Engineer: How does a small binder grip a patch of leucine, isoleucine and methionine while also suiting the polar groups around it? The target is an MpsC domain-containing protein of the Na+-translocating membrane potential-generating system, from a Bacillota bacterium.

Target sequence: MKFGVMEGRSMYQREIGHIIVQILKSATGKGPSFVRVSLSENILIVDIKGALTAMERTLLKDSIGNLGLIRIIRKKIMESAMNEFVNQLQEVTHIADLNVNRCNIEIDYENDRLIMIFICNQFLPE

Starting minibinder: MKSKSEKFKEEIAFLREIIAALYKLFRGLVKGASEGDADDFREDYERFSNILEKLLKKAMEEA

The predicted pose of the binder on its target:
């Protein structure tokens, strides 16, 4: 069966989620248990559960003061994979000049949540 | 506006600080951990440290 765009955001969201799972597993050795992708204008939000490693969880359990360092490290990890992410984004969206201008990482330790926020250079189609 | 070289020099200093901070925290975790937990922490640490070291090397090459 050939699939066209039935729910544009739904199709891109699933594929983008798979890309993020692949990148995180390759970089950290831990594949997340849940990934939800939200698109709004030029903003891509990726809500991730189960991505924190044993080291990160233990450091945050010992002291919430470690949150800043862990957030920065996660941002650097994502930046190191940004070219790969952008290339795959271009493939799944069919937008050859799509790029990411900014990436921010937020961590909700108590809920084992990692939130990635990507600011793109243009609106993402539905 | 900072020059491209100044941006890379700042990135190098920042990465070295982050790498050192992570190592210090890792050593503290291993010191207090069971052998099994220490192995898990070491694996996590090595993956993160390797990525940060590669970023540092790249920044140094471009500075």
């Amino acid at each position: 069966m050939k699939f066209g765009v039935m729910e544009g955001r739904s199709m891109y969201q699933r594929e983008i989620g798979h890309i993020i799972v692949q990148i995180l597993k390759s970089a950290t050795g831990k594949g997340p248990s849940f990934v939800r992708v939200s698109l709004s204008e030029n903003i891509l939000i990726v809500d991730i559960k189960g991505a924190l490693t044993a080291m990160e969880r233990t450091l945050l359990k010992d002291s919430i003061g470690n949150l800043g360092l862990i957030r920065i490290i996660r941002k650097k990890i994502m930046e190191s994979a940004m070219n790969e992410f952008v290339n795959q984004l271009q493939e799944v969206t069919h937008i050859a000049d799509l790029n990411v201008n900014r990436c921010n990482i937020e961590i909700d330790y108590e809920n084992d949540r990692l939130i990635m926020i990507f600011i793109c250079n243009q609106f993402l189609p539905e | 506006m900072k020059s491209k070289s100044e941006k890379f020099k700042e990135e190098i200093a920042f990465l070295r600080e982050i790498i050192a901070a992570l190592y210090k925290l890792f050593r503290g975790l291993v010191k207090g951990a069971s052998e099994g937990d220490a192995d898990d922490f070491r694996e996590d640490y090595e993956r993160f440290s390797n990525i940060l070291e590669k970023l540092l090397k790249k920044a140094m090459e471009e500075a």

Analyst: The binder lays two helices across that mostly helical patch. Every structure and outcome here is computed, not measured.

Engineer: Take Ile18→Val, in the binder's first helix. The isoleucine rests on target Leu69, Ile72 and Ile73.

Analyst: It ranks about the same, so Ile18 stays. Valine, one carbon shorter, keeps only Ile73, which suggests the other contacts are dispensable.

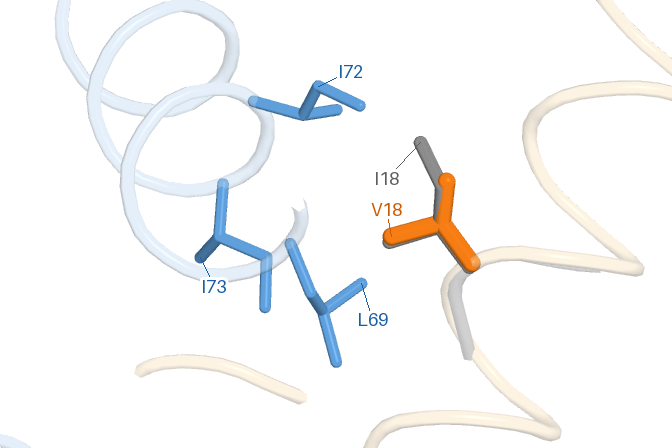
Ile18→Val beside Leu69, Ile72 and Ile73, with the old side chain gray, the new one orange and target residues blue. In every panel, a dashed line is a polar contact in that particular model; the text counts only contacts that most of the models share.

Engineer: What about Leu22→Met? That leucine sits against the target's Met55 and Ile73.

Analyst: The variant is predicted to bind far worse. Methionine retains Ile73 but loses Met55; a branched leucine probably bridges the two better than a flexible, unbranched chain.

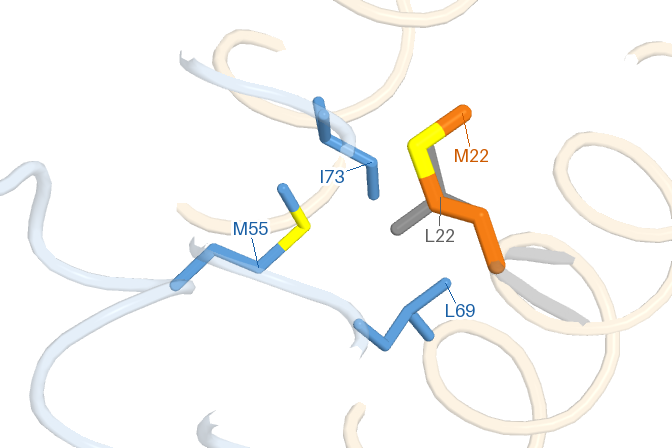
Leu22→Met with target Met55, Leu69 and Ile73.

Engineer: Further along, Leu29 covers target Met55, Thr58 and Leu59. How does Leu29→Val fare?

Analyst: It ranks far worse, and the model cannot place the binder reliably. Valine may be too short to fill this spot, and it is less suited to a helix.

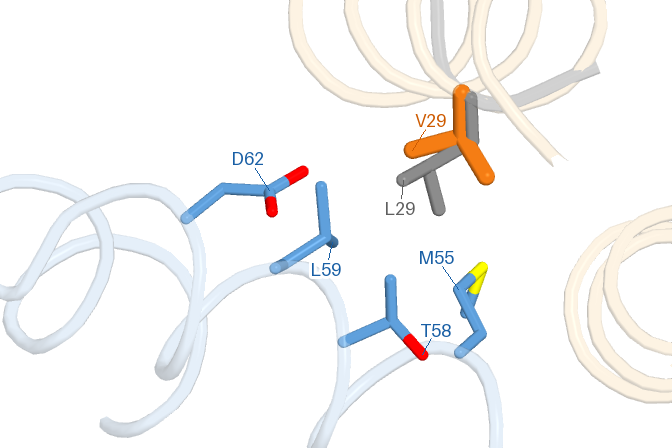
Leu29→Val overlaid on the earlier pose, near target Met55, Thr58, Leu59 and Asp62.

Engineer: In the second helix, Asp40 has no lasting contact with the target. And Asp40→Gln?

Analyst: That ranks better and becomes the best design so far. Glutamine only grazes target Ala54, which explains little. Removing a charge near binder Asp44, or glutamine's greater preference for helices, might contribute.

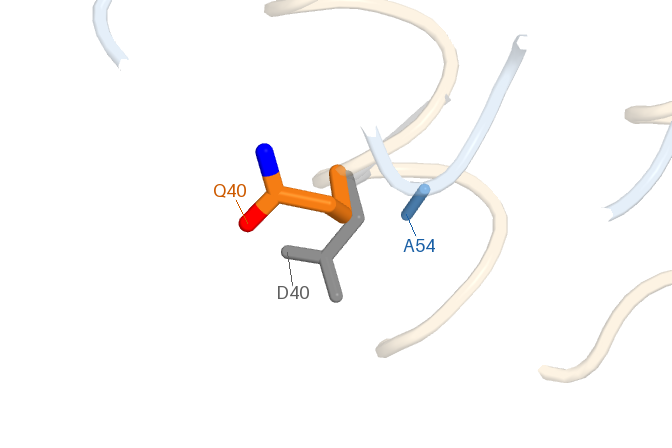
Asp40→Gln beside target Ala54.

Engineer: With Gln40 in place, consider Asp44→Ser. The aspartate lies against target Thr53 and Met55 and hydrogen-bonds to the backbone of Ala54 and Met55.

Analyst: By the model, it is far less likely to bind, and no dependable pose emerges. Those target residues begin a helix, where backbone NH groups lack partners. Aspartate probably caps them, and serine has neither its reach nor its charge.

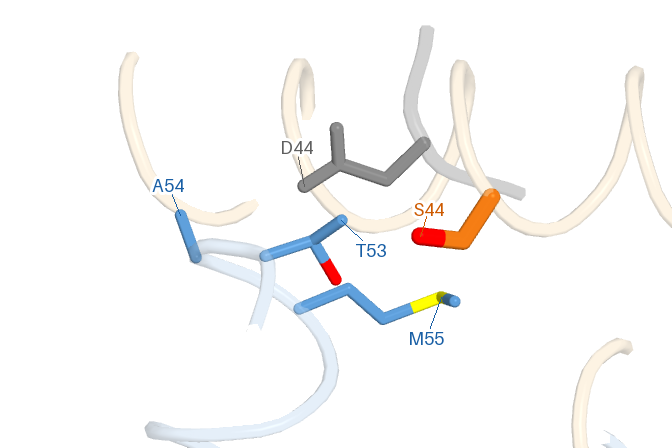
Asp44→Ser overlaid on the earlier pose, with target Thr53, Ala54 and Met55.

Engineer: Binder Phe41 leans on target Ala54, Met55 and Thr58. What does Phe41→Tyr do?

Analyst: The ranking holds about level, and Phe41 is kept. Tyrosine preserves the packing and adds a hydrogen bond to Thr58, while binder Arg47 gains one to the backbone of target Ser26. Such bonds may merely replace bonds to water.

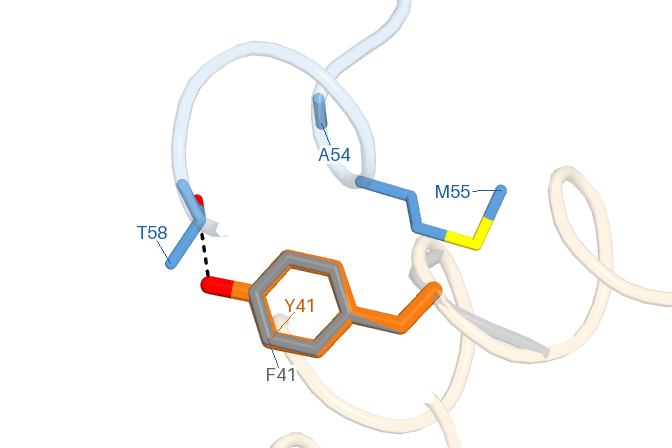
Phe41→Tyr against target Ala54, Met55 and Thr58.

Engineer: Arg47 itself lies along target Thr28 and Gly29. Suppose Arg47→Asn.

Analyst: Predicted binding is far worse. The binder adopts a different pose, with asparagine just brushing target Arg102. Losing length and positive charge may undermine the original placement.

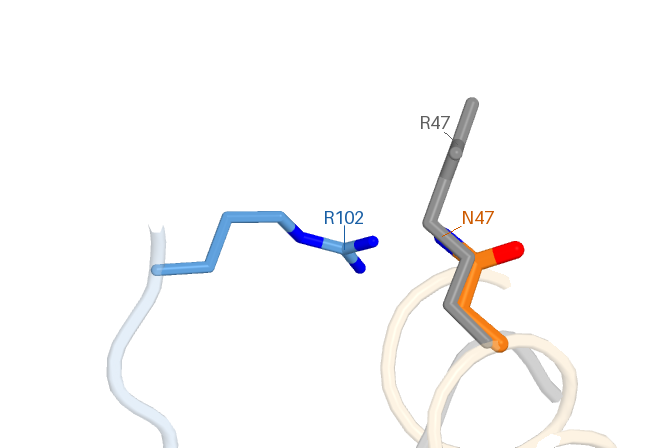
Arg47→Asn near target Arg102, with the old binder overlaid on the new pose.

Engineer: And Arg47→Tyr, setting a ring where arginine meets Thr28 and Gly29?

Analyst: It ranks worse, though the drop is smaller than with asparagine. The pose changes again, and tyrosine rests on target Arg102. Bulk alone seems unable to replace a flexible, positive chain.

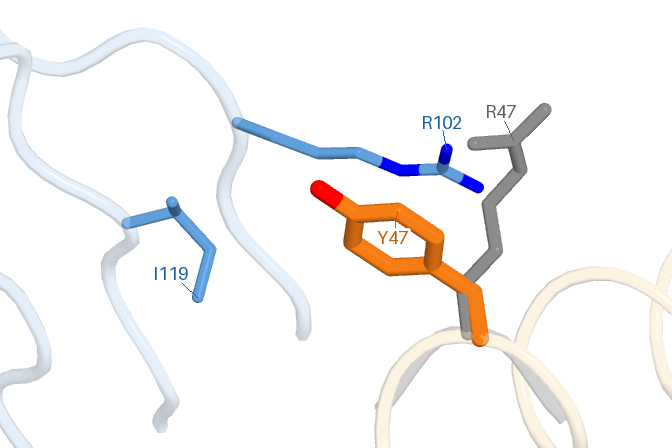
Arg47→Tyr near target Arg102 and Ile119, with the old binder overlaid on the new pose.

Engineer: Back at the leucine over target Met55, Thr58 and Leu59, how about Leu29→Met?

Analyst: This variant is far less likely to bind, by the model. Methionine reaches the same residues, so the contacts don't explain it. Taken with valine, it suggests that leucine's particular shape matters beyond being hydrophobic.

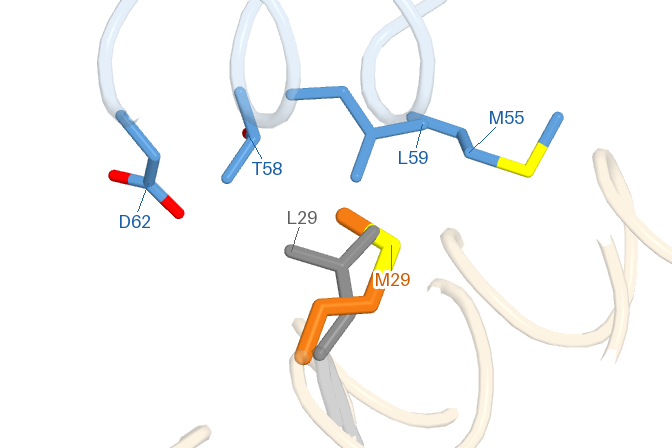
Leu29→Met with target Met55, Thr58, Leu59 and Asp62.

Engineer: What follows from Asp44→Met, replacing the aspartate that meets target Thr53 and the Ala54 and Met55 backbone?

Analyst: It ranks far worse, with no trustworthy placement. Methionine has length but is a poor hydrogen-bond acceptor. As with serine, the likely loss is the carboxylate capping the target's helix.

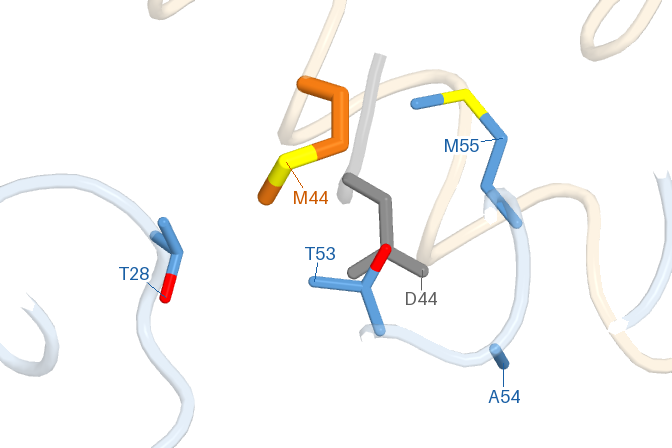
Asp44→Met overlaid on the earlier pose, with target Thr28, Thr53, Ala54 and Met55.

Engineer: Its neighbor Tyr45 makes only glancing contact with target Met55. What of Tyr45→Gly?

Analyst: The design is predicted to bind far worse, and its pose becomes uncertain. So light a contact hardly accounts for that. Glycine may loosen the helix carrying Asp44, or the ring may support the binder's own core.

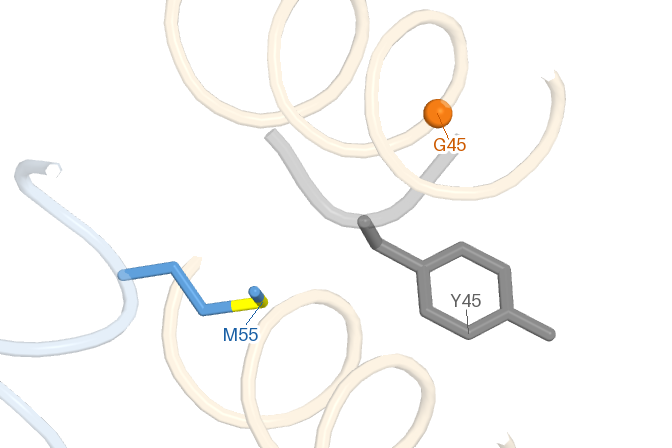
Tyr45→Gly overlaid on the earlier pose, near target Met55.

Engineer: Ile18→Val comes up again, now alongside Gln40. The isoleucine still touches target Leu69, Ile72 and Ile73.

Analyst: Once more it ranks about even, and Ile18 remains. Valine again contacts only Ile73, so the position appears to tolerate a small trim in either background.

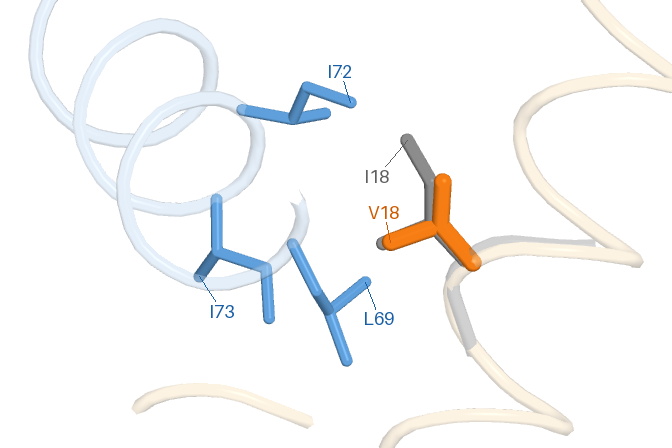
Ile18→Val in the Gln40 design, with target Leu69, Ile72 and Ile73.

Engineer: One helical turn away, binder Ala21 touches target Leu69. How does Ala21→Arg compare?

Analyst: It is predicted to bind better, and joins Gln40 in the best design so far. Leu69 remains the only partner, with no salt bridge appearing. Arginine's carbon chain may cover the leucine more fully while its charged tip stays in water.

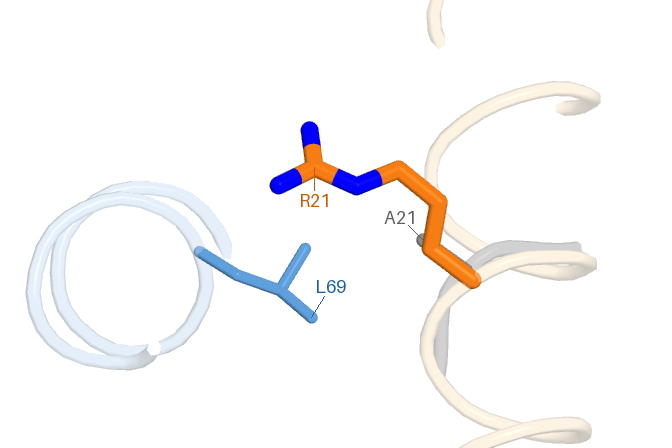
Ala21→Arg beside target Leu69.

Engineer: On that design, take Arg47→Lys, at the contact with target Thr28 and Gly29.

Analyst: The rank is essentially unchanged, so arginine stays. Lysine lies on the same residues. Unlike asparagine and tyrosine, it is long, flexible and positive, which is probably what this position needs. Its charge may suit the backbone carbonyls where the target's helix ends.

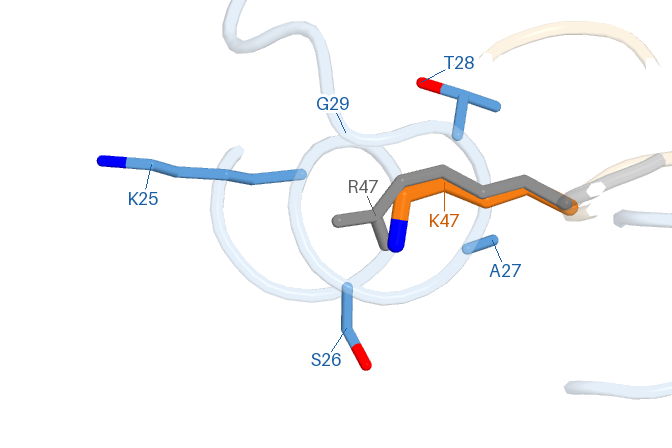
Arg47→Lys beside target Lys25, Ser26, Ala27, Thr28 and Gly29.

Engineer: Binder Leu55 contacts target Lys76 and Ser80. What happens with Leu55→Glu?

Analyst: By the model, it is about as likely to bind, and the substitution is not kept. Glutamate touches Ser80 and hydrogen-bonds to it, but loses Lys76 despite their opposite charges. The polar gain may offset the lost packing.

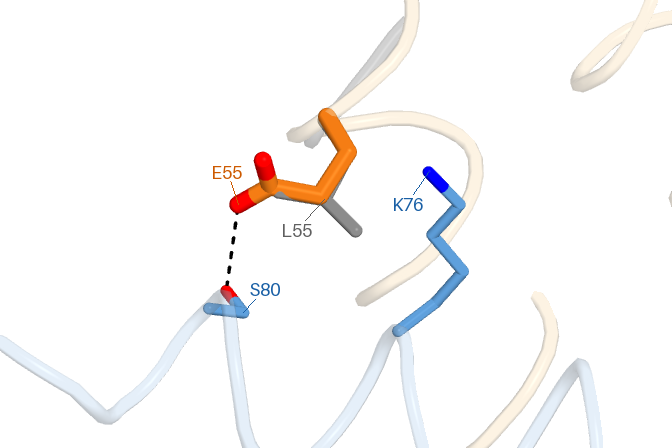
Leu55→Glu with target Lys76 and Ser80.

Engineer: And Ile51→Val, where the binder meets target Ala27 and Ile77?

Analyst: Predicted binding is similar, and Ile51 stays. Valine keeps Ile77 and gives up Ala27, so that contact seems to add little.

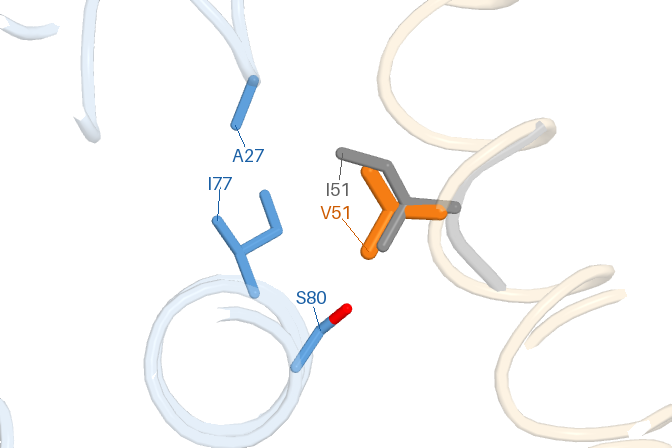
Ile51→Val with target Ala27, Ile77 and Ser80.

Engineer: Binder Phe14 lies over target Ile72 and Lys76. What about Phe14→His?

Analyst: It ranks about equally, leaving Phe14 in place. The smaller, more polar ring only skims both residues, suggesting that close packing matters little here.

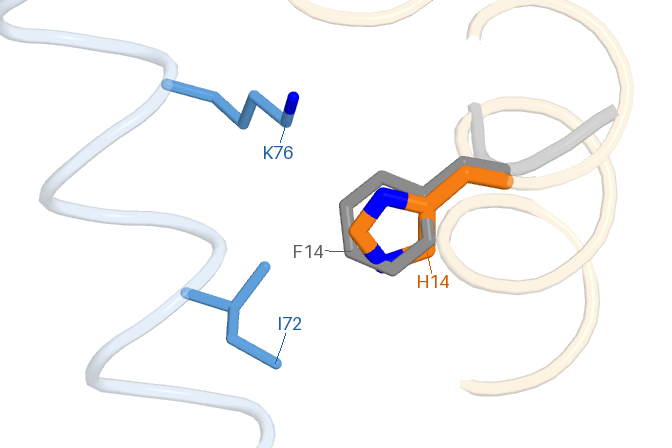
Phe14→His beside target Ile72 and Lys76.

Engineer: Which design comes out best overall?

Analyst: The one carrying Asp40→Gln and Ala21→Arg. It ranks better than the start, and its interface is predicted with confidence.

Final sequence: MKSKSEKFKEEIAFLREIIARLYKLFRGLVKGASEGDADQFREDYERFSNILEKLLKKAMEEA

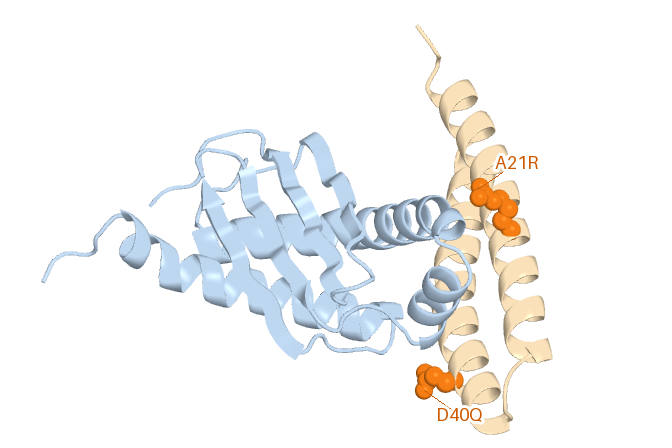
The final complex, with the target pale blue, the binder pale orange and the substituted side chains Arg21 and Gln40 as orange spheres.

Engineer: So what does this target want from a binder?

Analyst: The predictions favor leucines at binder positions 22 and 29, fitted around target Met55, and aspartate at 44, bonded to the backbone of target Ala54 and Met55. They favor arginine or lysine at 47 against target Thr28 and Gly29, arginine over alanine at 21, and glutamine over aspartate at 40. Binder Phe48 packs broadly and Glu11 forms a salt bridge with target Lys76, though neither is varied here.

Binder positions 14, 18, 41, 51 and 55 each accept the substitution tried, without a predicted gain even where a hydrogen bond appears. The predictions argue against methionine at 22 or 29, valine at 29, glycine at 45, and giving up either the carboxylate at 44 or the long, positive side chain at 47.